# Shaping a minibinder against a DUF4262 domain-containing protein

The surface that the binder covered combined an exposed strand, a loop bearing an arginine, and parts of the surrounding helices. It belonged to a DUF4262 domain-containing protein from Actinomycetes, and the sequence shown may be one domain of it.

Target sequence: MNDLQEQAWLDQEDANVRDCVRTYGCFLTYVLAGRKETSTSFCYTTGLFGIGHPELIVFGLSQATAGGLLNLCYARVRDGHDLMPGEIFSFAGAPERVRVEVFPRPGDVLYTANRFYERPDEFSVPAYQLTWDVEGAFPEDAGYPYGPHVQPAPGTFVLDEDDECGCGCGC

Starting minibinder, 77 residues: MSDEELLELYNAAVDATAEGLLDLVEANPDGSLQGTVIDLSMEDNDGDVYESDITISLRKRRPYKYYVNITSNVRKR

Predicted complex (target, then binder):
Amino acid sequence: MNDLQEQAWLDQEDANVRDCVRTYGCFLTYVLAGRKETSTSFCYTTGLFGIGHPELIVFGLSQATAGGLLNLCYARVRDGHDLMPGEIFSFAGAPERVRVEVFPRPGDVLYTANRFYERPDEFSVPAYQLTWDVEGAFPEDAGYPYGPHVQPAPGTFVLDEDDECGCGCGC
Amino acid sequence: MSDEELLELYNAAVDATAEGLLDLVEANPDGSLQGTVIDLSMEDNDGDVYESDITISLRKRRPYKYYVNITSNVRKR
Repeated sequence: MNDLQEQAWLDQEDANVRDCVRTYGCFLTYVLAGRKETSTSFCYTTGLFGIGHPELIVFGLSQATAGGLLNLCYARVRDGHDLMPGEIFSFAGAPERVRVEVFPRPGDVLYTANRFYERPDEFSVPAYQLTWDVEGAFPEDAGYPYGPHVQPAPGTFVLDEDDECGCGCGC
Repeated sequence: MSDEELLELYNAAVDATAEGLLDLVEANPDGSLQGTVIDLSMEDNDGDVYESDITISLRKRRPYKYYVNITSNVRKR
């Protein structure tokens, strides 16, 4: 892909994000896990920053479940019920509880949100991580059935940095 | 078909399409698929429109694998 084709694609994506944020208030980006066993999927919002709230990110859910959860959270925030770090809540009809935590270094991950708001990585829009439980067990609890990579502790997620040697010198 | 059943079928189609693109990306690591977009949409019985764009992205800031992204929205009536 040459630079002109890439720019045209990015311009189209920017327009789609603007249209969705204007129309729905929020745009959802779901990134599929790679094929490595330690990969995890994640989904995050673009649009909450514009109404005075951190963006939201959630890990390890299907696109449908993540999308549903983030849309419900957006609606709650839109209606004046800000999410607070340390808060645990549930939604009618959903079995999971959700915990709110500060998401450190959102500039490393929330590319669409920072592109939309024209924020460099070091001055990223703020974000909260939503952590879901399984039958009362959060990831740190003994009864949690999934590996620690599925929902990384805040501050421990590294976006697919693999295969390349850190030294870089013709390894 | 109920709205719940329609949404389940729609989401299954989105997921199957995204998984197929991930397989293609892994078979074609040279970036020739960069910028591929597949659009899926569904209107339910209430008139709500569900839209998804499924894309292949290569992040140039760091040399690492392609991502398959799903960008989904709902237009409520």

At the start, the binder's third strand paired with the target's strand, with backbone hydrogen bonds from binder V68 and I70 to target L32 and Y30. The binder's first helix gathered E19, D23 and E26 around target R35.

Every structure and every effect on binding described here came from computation, with no experiment behind it. Each step made one or more swaps in the best design so far and was compared with that design.

## The strands and the first helix

Step 1 swapped Y to I at position 67: a far worse binder by prediction, and it was set aside. Y67, in the binder's third strand, had rested against target V31, L159 and D160. The variant could not be placed reliably on the target, so contacts could not show whether losing the ring or adding a branched side chain mattered more.

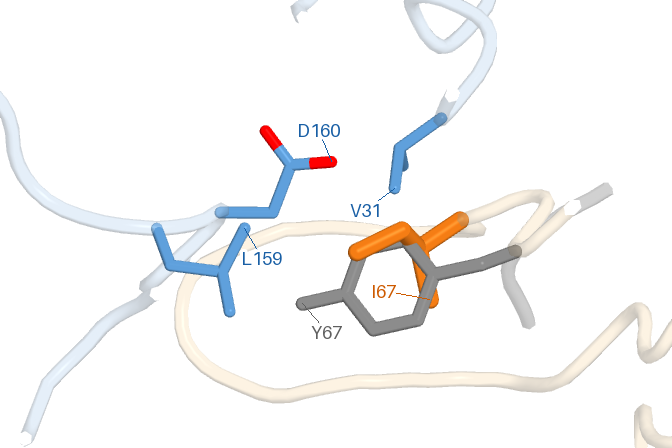
Y to I at position 67, laid onto the earlier pose, with the old side chain gray, the new one orange, and target V31, L159 and D160 blue. Throughout, dashed lines are the polar contacts of just the one model drawn; a bond that most other predictions lack is treated as absent in the text.

In step 2, the predicted effect of D to R at position 53 was favorable, and the swap was kept. On the binder's second strand, D53 had only grazed target N16, while R53 just reached target E13. A long, positive side chain plausibly suited that acidic neighbor better than a short, negative one.

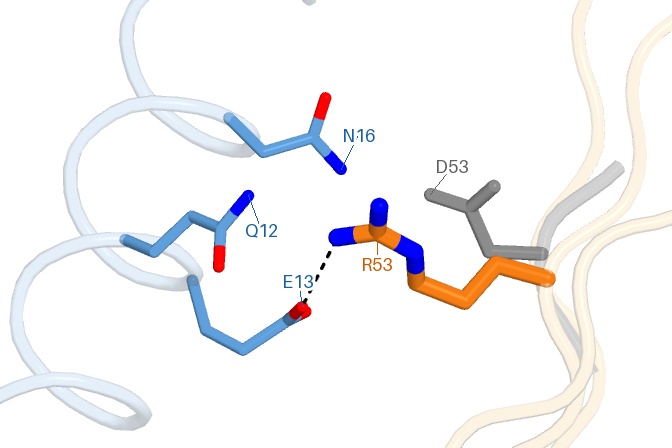
D to R at position 53, with target Q12, E13 and N16.

Step 3 combined L to V at position 22, Y to D at position 66 and N to E at position 69, and the computed verdict was strongly unfavorable. Binder L22 had lain against target L32 and R35, and binder N69 against target T29, while binder Y66 had no consistent partner. No dependable complex emerged to separate the effects, and all three swaps were dropped.

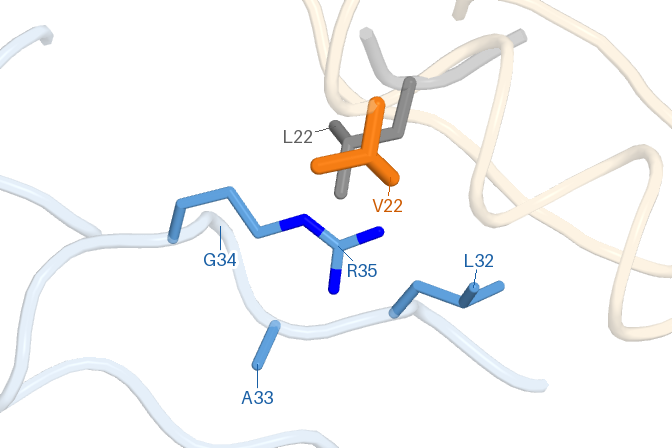
L to V at position 22, with target L32, A33, G34 and R35.

With E to M at position 26 in step 4, the binder was expected to grip about as tightly as the best design so far, which stayed unchanged. Binder E26 had leaned on target R35 and hydrogen-bonded to its backbone. Methionine kept only the packing, suggesting that a long, neutral side chain could suffice here.

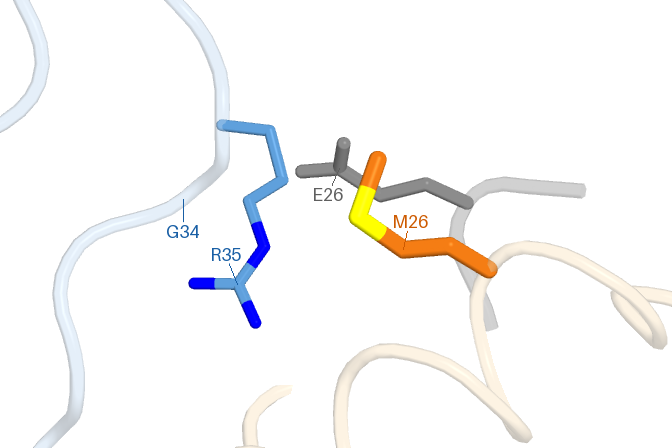
E to M at position 26, with target G34 and R35.

In step 5, L to A at position 22, R to Y at position 61 and I to V at position 70 were together predicted to be detrimental, and none was kept. Binder Y61 found target Y111, but the smaller A22 lost target R35, and V70 lost target Y30 and L32, retaining only Q63. The binder shifted, gaining contacts with target W9 and E13 while losing its backbone bonds to Y30 and L32. That broken strand pairing may have outweighed the gains.

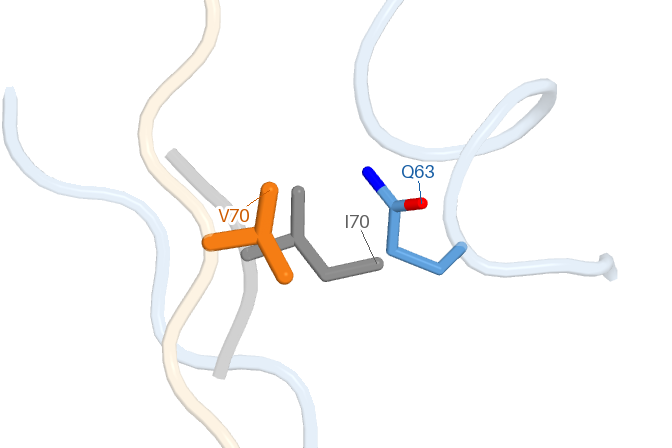
I to V at position 70 beside target Q63, with the old binder laid onto the new pose.

Step 6 swapped D to E at position 23: a worse binder in the model, so the aspartate stayed. Both acids formed a salt bridge with target R35, but in the variant that arginine lost its bridge to binder E19 and its packing with binder L22. The extra methylene probably disturbed an arrangement shared by several side chains.

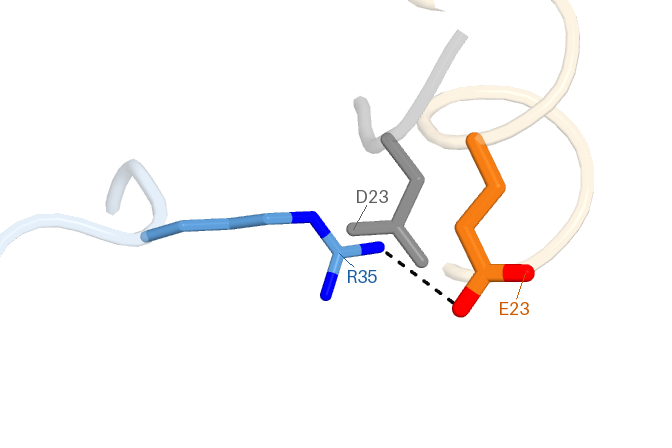
D to E at position 23, with target R35.

## Beside the target's N-terminal helix

In step 7, V to T at position 37 had essentially no predicted effect and was not adopted. On the binder's first strand, both of these similarly shaped residues only brushed target W9. A salt bridge appeared between binder R59 and target D160 without evident benefit.

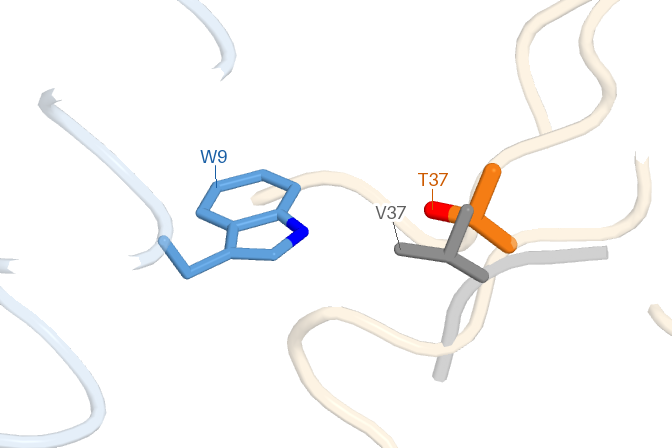
V to T at position 37, with target W9.

Step 8 tested S to P at position 57, and the computed verdict was strongly favorable, so the proline was carried forward. Binder S57 had made no lasting contact, and P57 only skimmed target W9. However, binder L58 now packed against that tryptophan, and the backbone of binder G35 hydrogen-bonded to it. Proline restricts the backbone, and it may have held the loop in a shape that let other residues engage.

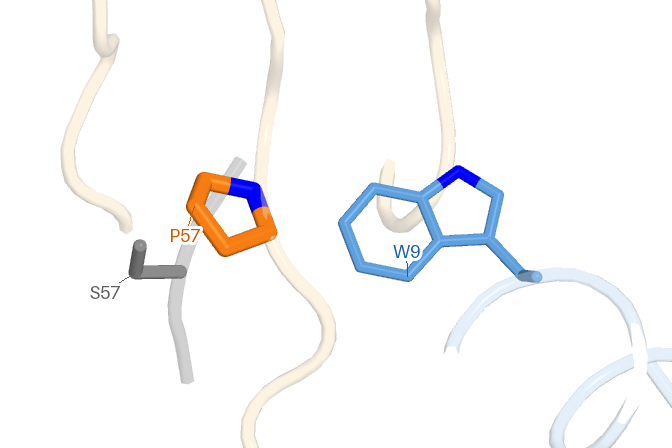
S to P at position 57, with target W9.

## Around target L32 and R35

After L to D at position 22 in step 9, the binder was expected to hold far more loosely, and the swap was rejected. Binder L22 had covered target L32, G34 and R35. Aspartate still touched L32 and formed a salt bridge with R35, as did binder E26, but binder E19 lost both its bonds to that arginine. The new charge pairs apparently could not replace the nonpolar cover and the bonds that were lost.

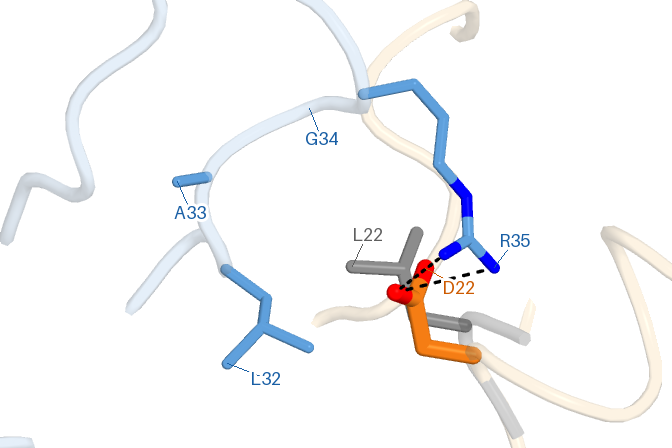
L to D at position 22, with target L32, A33, G34 and R35.

In step 10, A to M at position 18, E to N at position 19 and R to Y at position 53 were modelled as jointly detrimental and were discarded. In a shifted pose, binder M18 met target Y30 and Q63, whereas alanine had met target L32. Binder N19 lost the bonds to target R35, and binder Y53 lay on target N16 without the salt bridge that arginine had by then formed with target E13. Removing those charge pairs was a plausible cost, though no swap was isolated.

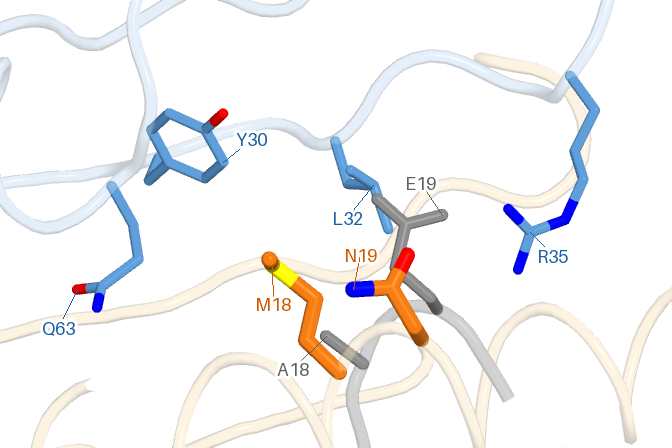
A to M at position 18 and E to N at position 19, with target Y30, L32, R35 and Q63.

Step 11 swapped E to R at position 26: a much poorer predicted binder, which was not kept. Binder E26 had packed against target R35, whereas R26 hardly reached that loop. Binder E19 and L22 also lost their hold on R35, although binder S72 gained a hydrogen bond to target Q63. Since methionine had been tolerated, repulsion between the arginines seemed a likelier cause than the missing acid.

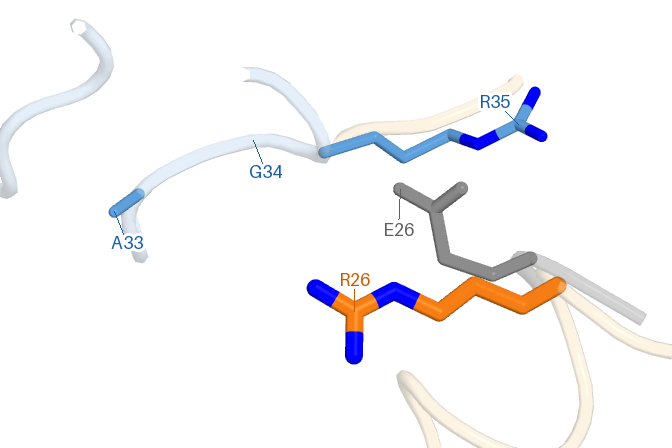
E to R at position 26, with target A33, G34 and R35.

## The binder's loops and the paired strand

In step 12, the computed effect of Y to G at position 64 was negligible, and the tyrosine stayed. Neither residue held a steady contact from this binder loop, so at that stage there was probably little to lose.

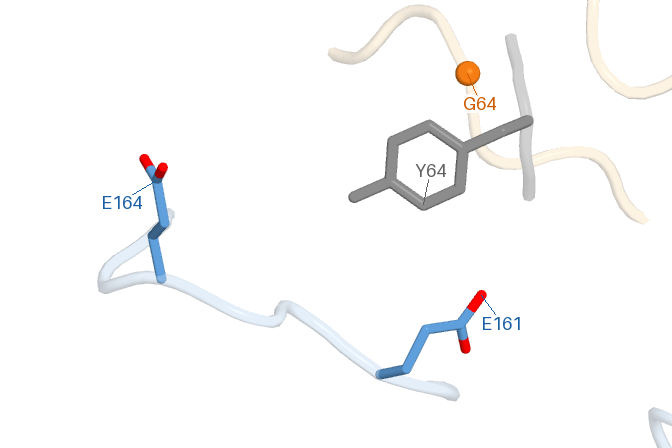
Y to G at position 64, with target E161 and E164.

Step 13 tested P to H at position 57, and the prediction was strongly unfavorable, so the proline remained. Histidine touched target W9 more fully than proline had, yet binder G35 lost its hydrogen bond to that ring, and binder Q34 replaced L58 against target M1. This supported the idea that loop shape mattered more here than direct contact.

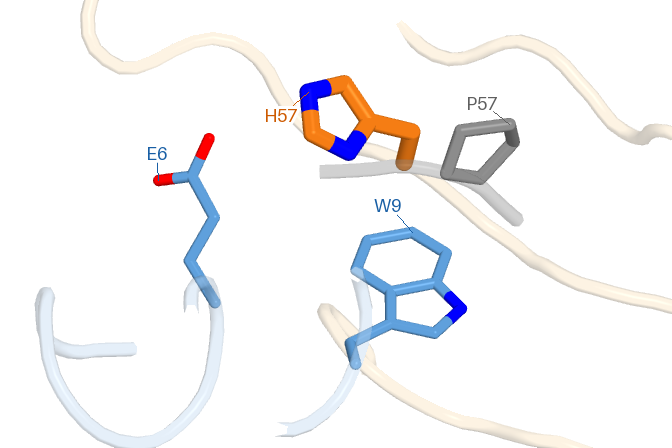
P to H at position 57, with target E6 and W9.

Once step 14 had swapped Q to E at position 34, L to P at position 58 and Y to S at position 67, the binder was expected to grip more tightly, and all three were kept. Binder E34 settled against target M1, while P58 retained target E6 and W9 from leucine's broader footprint. Binder S67 gave up tyrosine's contacts with target L159 and E161.

Elsewhere, binder P57 closed onto target W9 and binder P63 onto target F42, although binder N11 and E19 lost their bonds to target Q63 and R35, respectively. The loop may have seated better, but the credit belonged to the set.

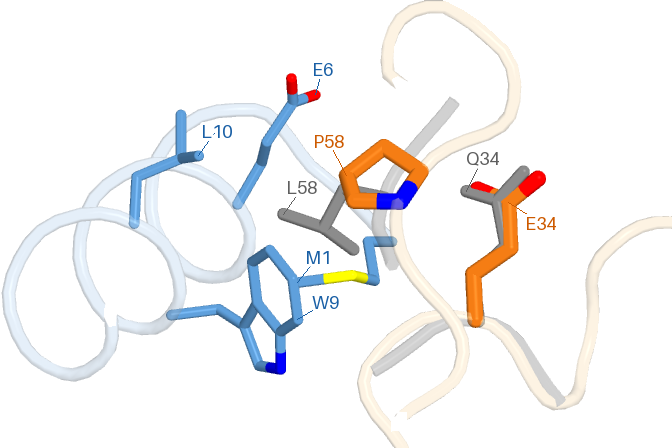
L to P at position 58 and Q to E at position 34, with target M1, E6, W9 and L10.

In step 15, R to H at position 61, T to S at position 71 and R to L at position 75 were together predicted to be beneficial and were carried forward. Binder R61 had sat near the like-charged target R115, whereas H61 hydrogen-bonded to target E6 and nestled against E6 and L10. Binder S71 kept threonine's contact with target F27. Binder R75 had grazed target Y24, while L75 made a backbone hydrogen bond to target N71.

Binder N11 and D15 also gained bonds to target Q63, and binder V74 lost one to target Y24. Relief of charge repulsion may have contributed, though it was not tested alone.

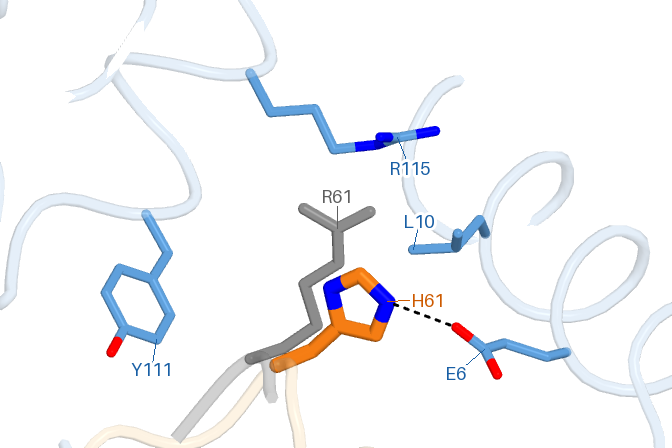
R to H at position 61, with target E6, L10, Y111 and R115.

Step 16 swapped E to Q at position 26, E to G at position 34 and I to V at position 70: a far worse binder by computation, and none was retained. Binder E26 had spanned target G34, R35 and K36, hydrogen-bonding to that loop's backbone, while Q26 merely packed against R35. Binder V70 kept the strand pairing but lost target Q63, and position 34 scarcely touched target M1 either way. Renewed contacts from binder A18 and E19 apparently did not compensate.

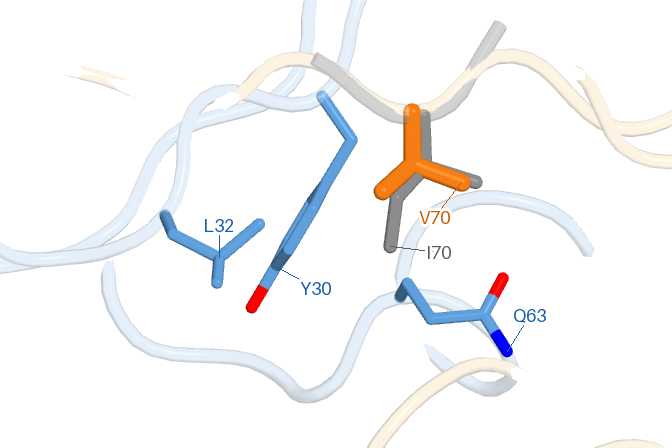
I to V at position 70, with target Y30, L32 and Q63.

## The interface as a whole

The best design overall came from step 15 and was predicted to bind far better than the start. It carried the swaps from steps 2, 8, 14 and 15.

Final sequence: MSDEELLELYNAAVDATAEGLLDLVEANPDGSLEGTVIDLSMEDNDGDVYESRITIPPRKHRPYKYSVNISSNVLKR

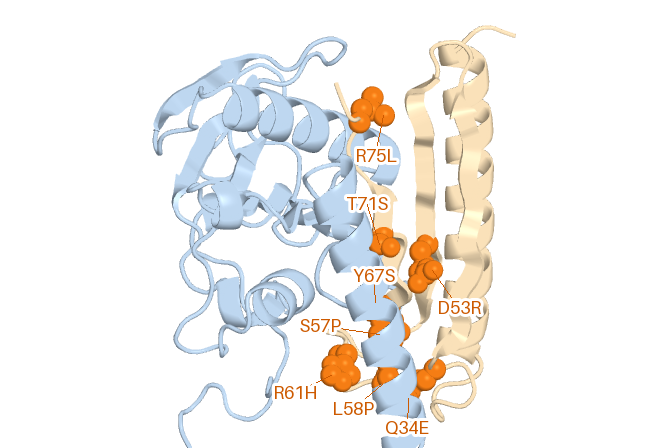
The final complex, with the target pale blue, the binder pale orange, and side chains that differ from the start as orange spheres.

The predictions favored a binder that paired its backbone at V68, I70 and S72 with target L32, Y30 and L28. Isoleucine at position 70 also reached target Q63, and valine appeared there only in losing combinations. On the binder's first helix, they favored a nonpolar leucine at 22, the shorter acid at 23, and glutamate or methionine at 26.

Along the target's N-terminal helix, they favored a positive side chain at binder position 53, near target E13, and proline at 57, beside target W9. Binder P58 and H61 joined that patch as parts of successful combinations. In the final model, binder P63 and Y64 covered a largely nonpolar surface including target V31, F42 and L159, so the earlier tolerance of glycine at 64 might no longer hold.

The predictions argued against aspartate at binder position 22, glutamate at 23, arginine at 26, histidine at 57 and isoleucine at 67, although serine at 67 was accepted alongside other swaps. Overall, they favored side chains that left the strand paired and the binder's loop seated on target W9.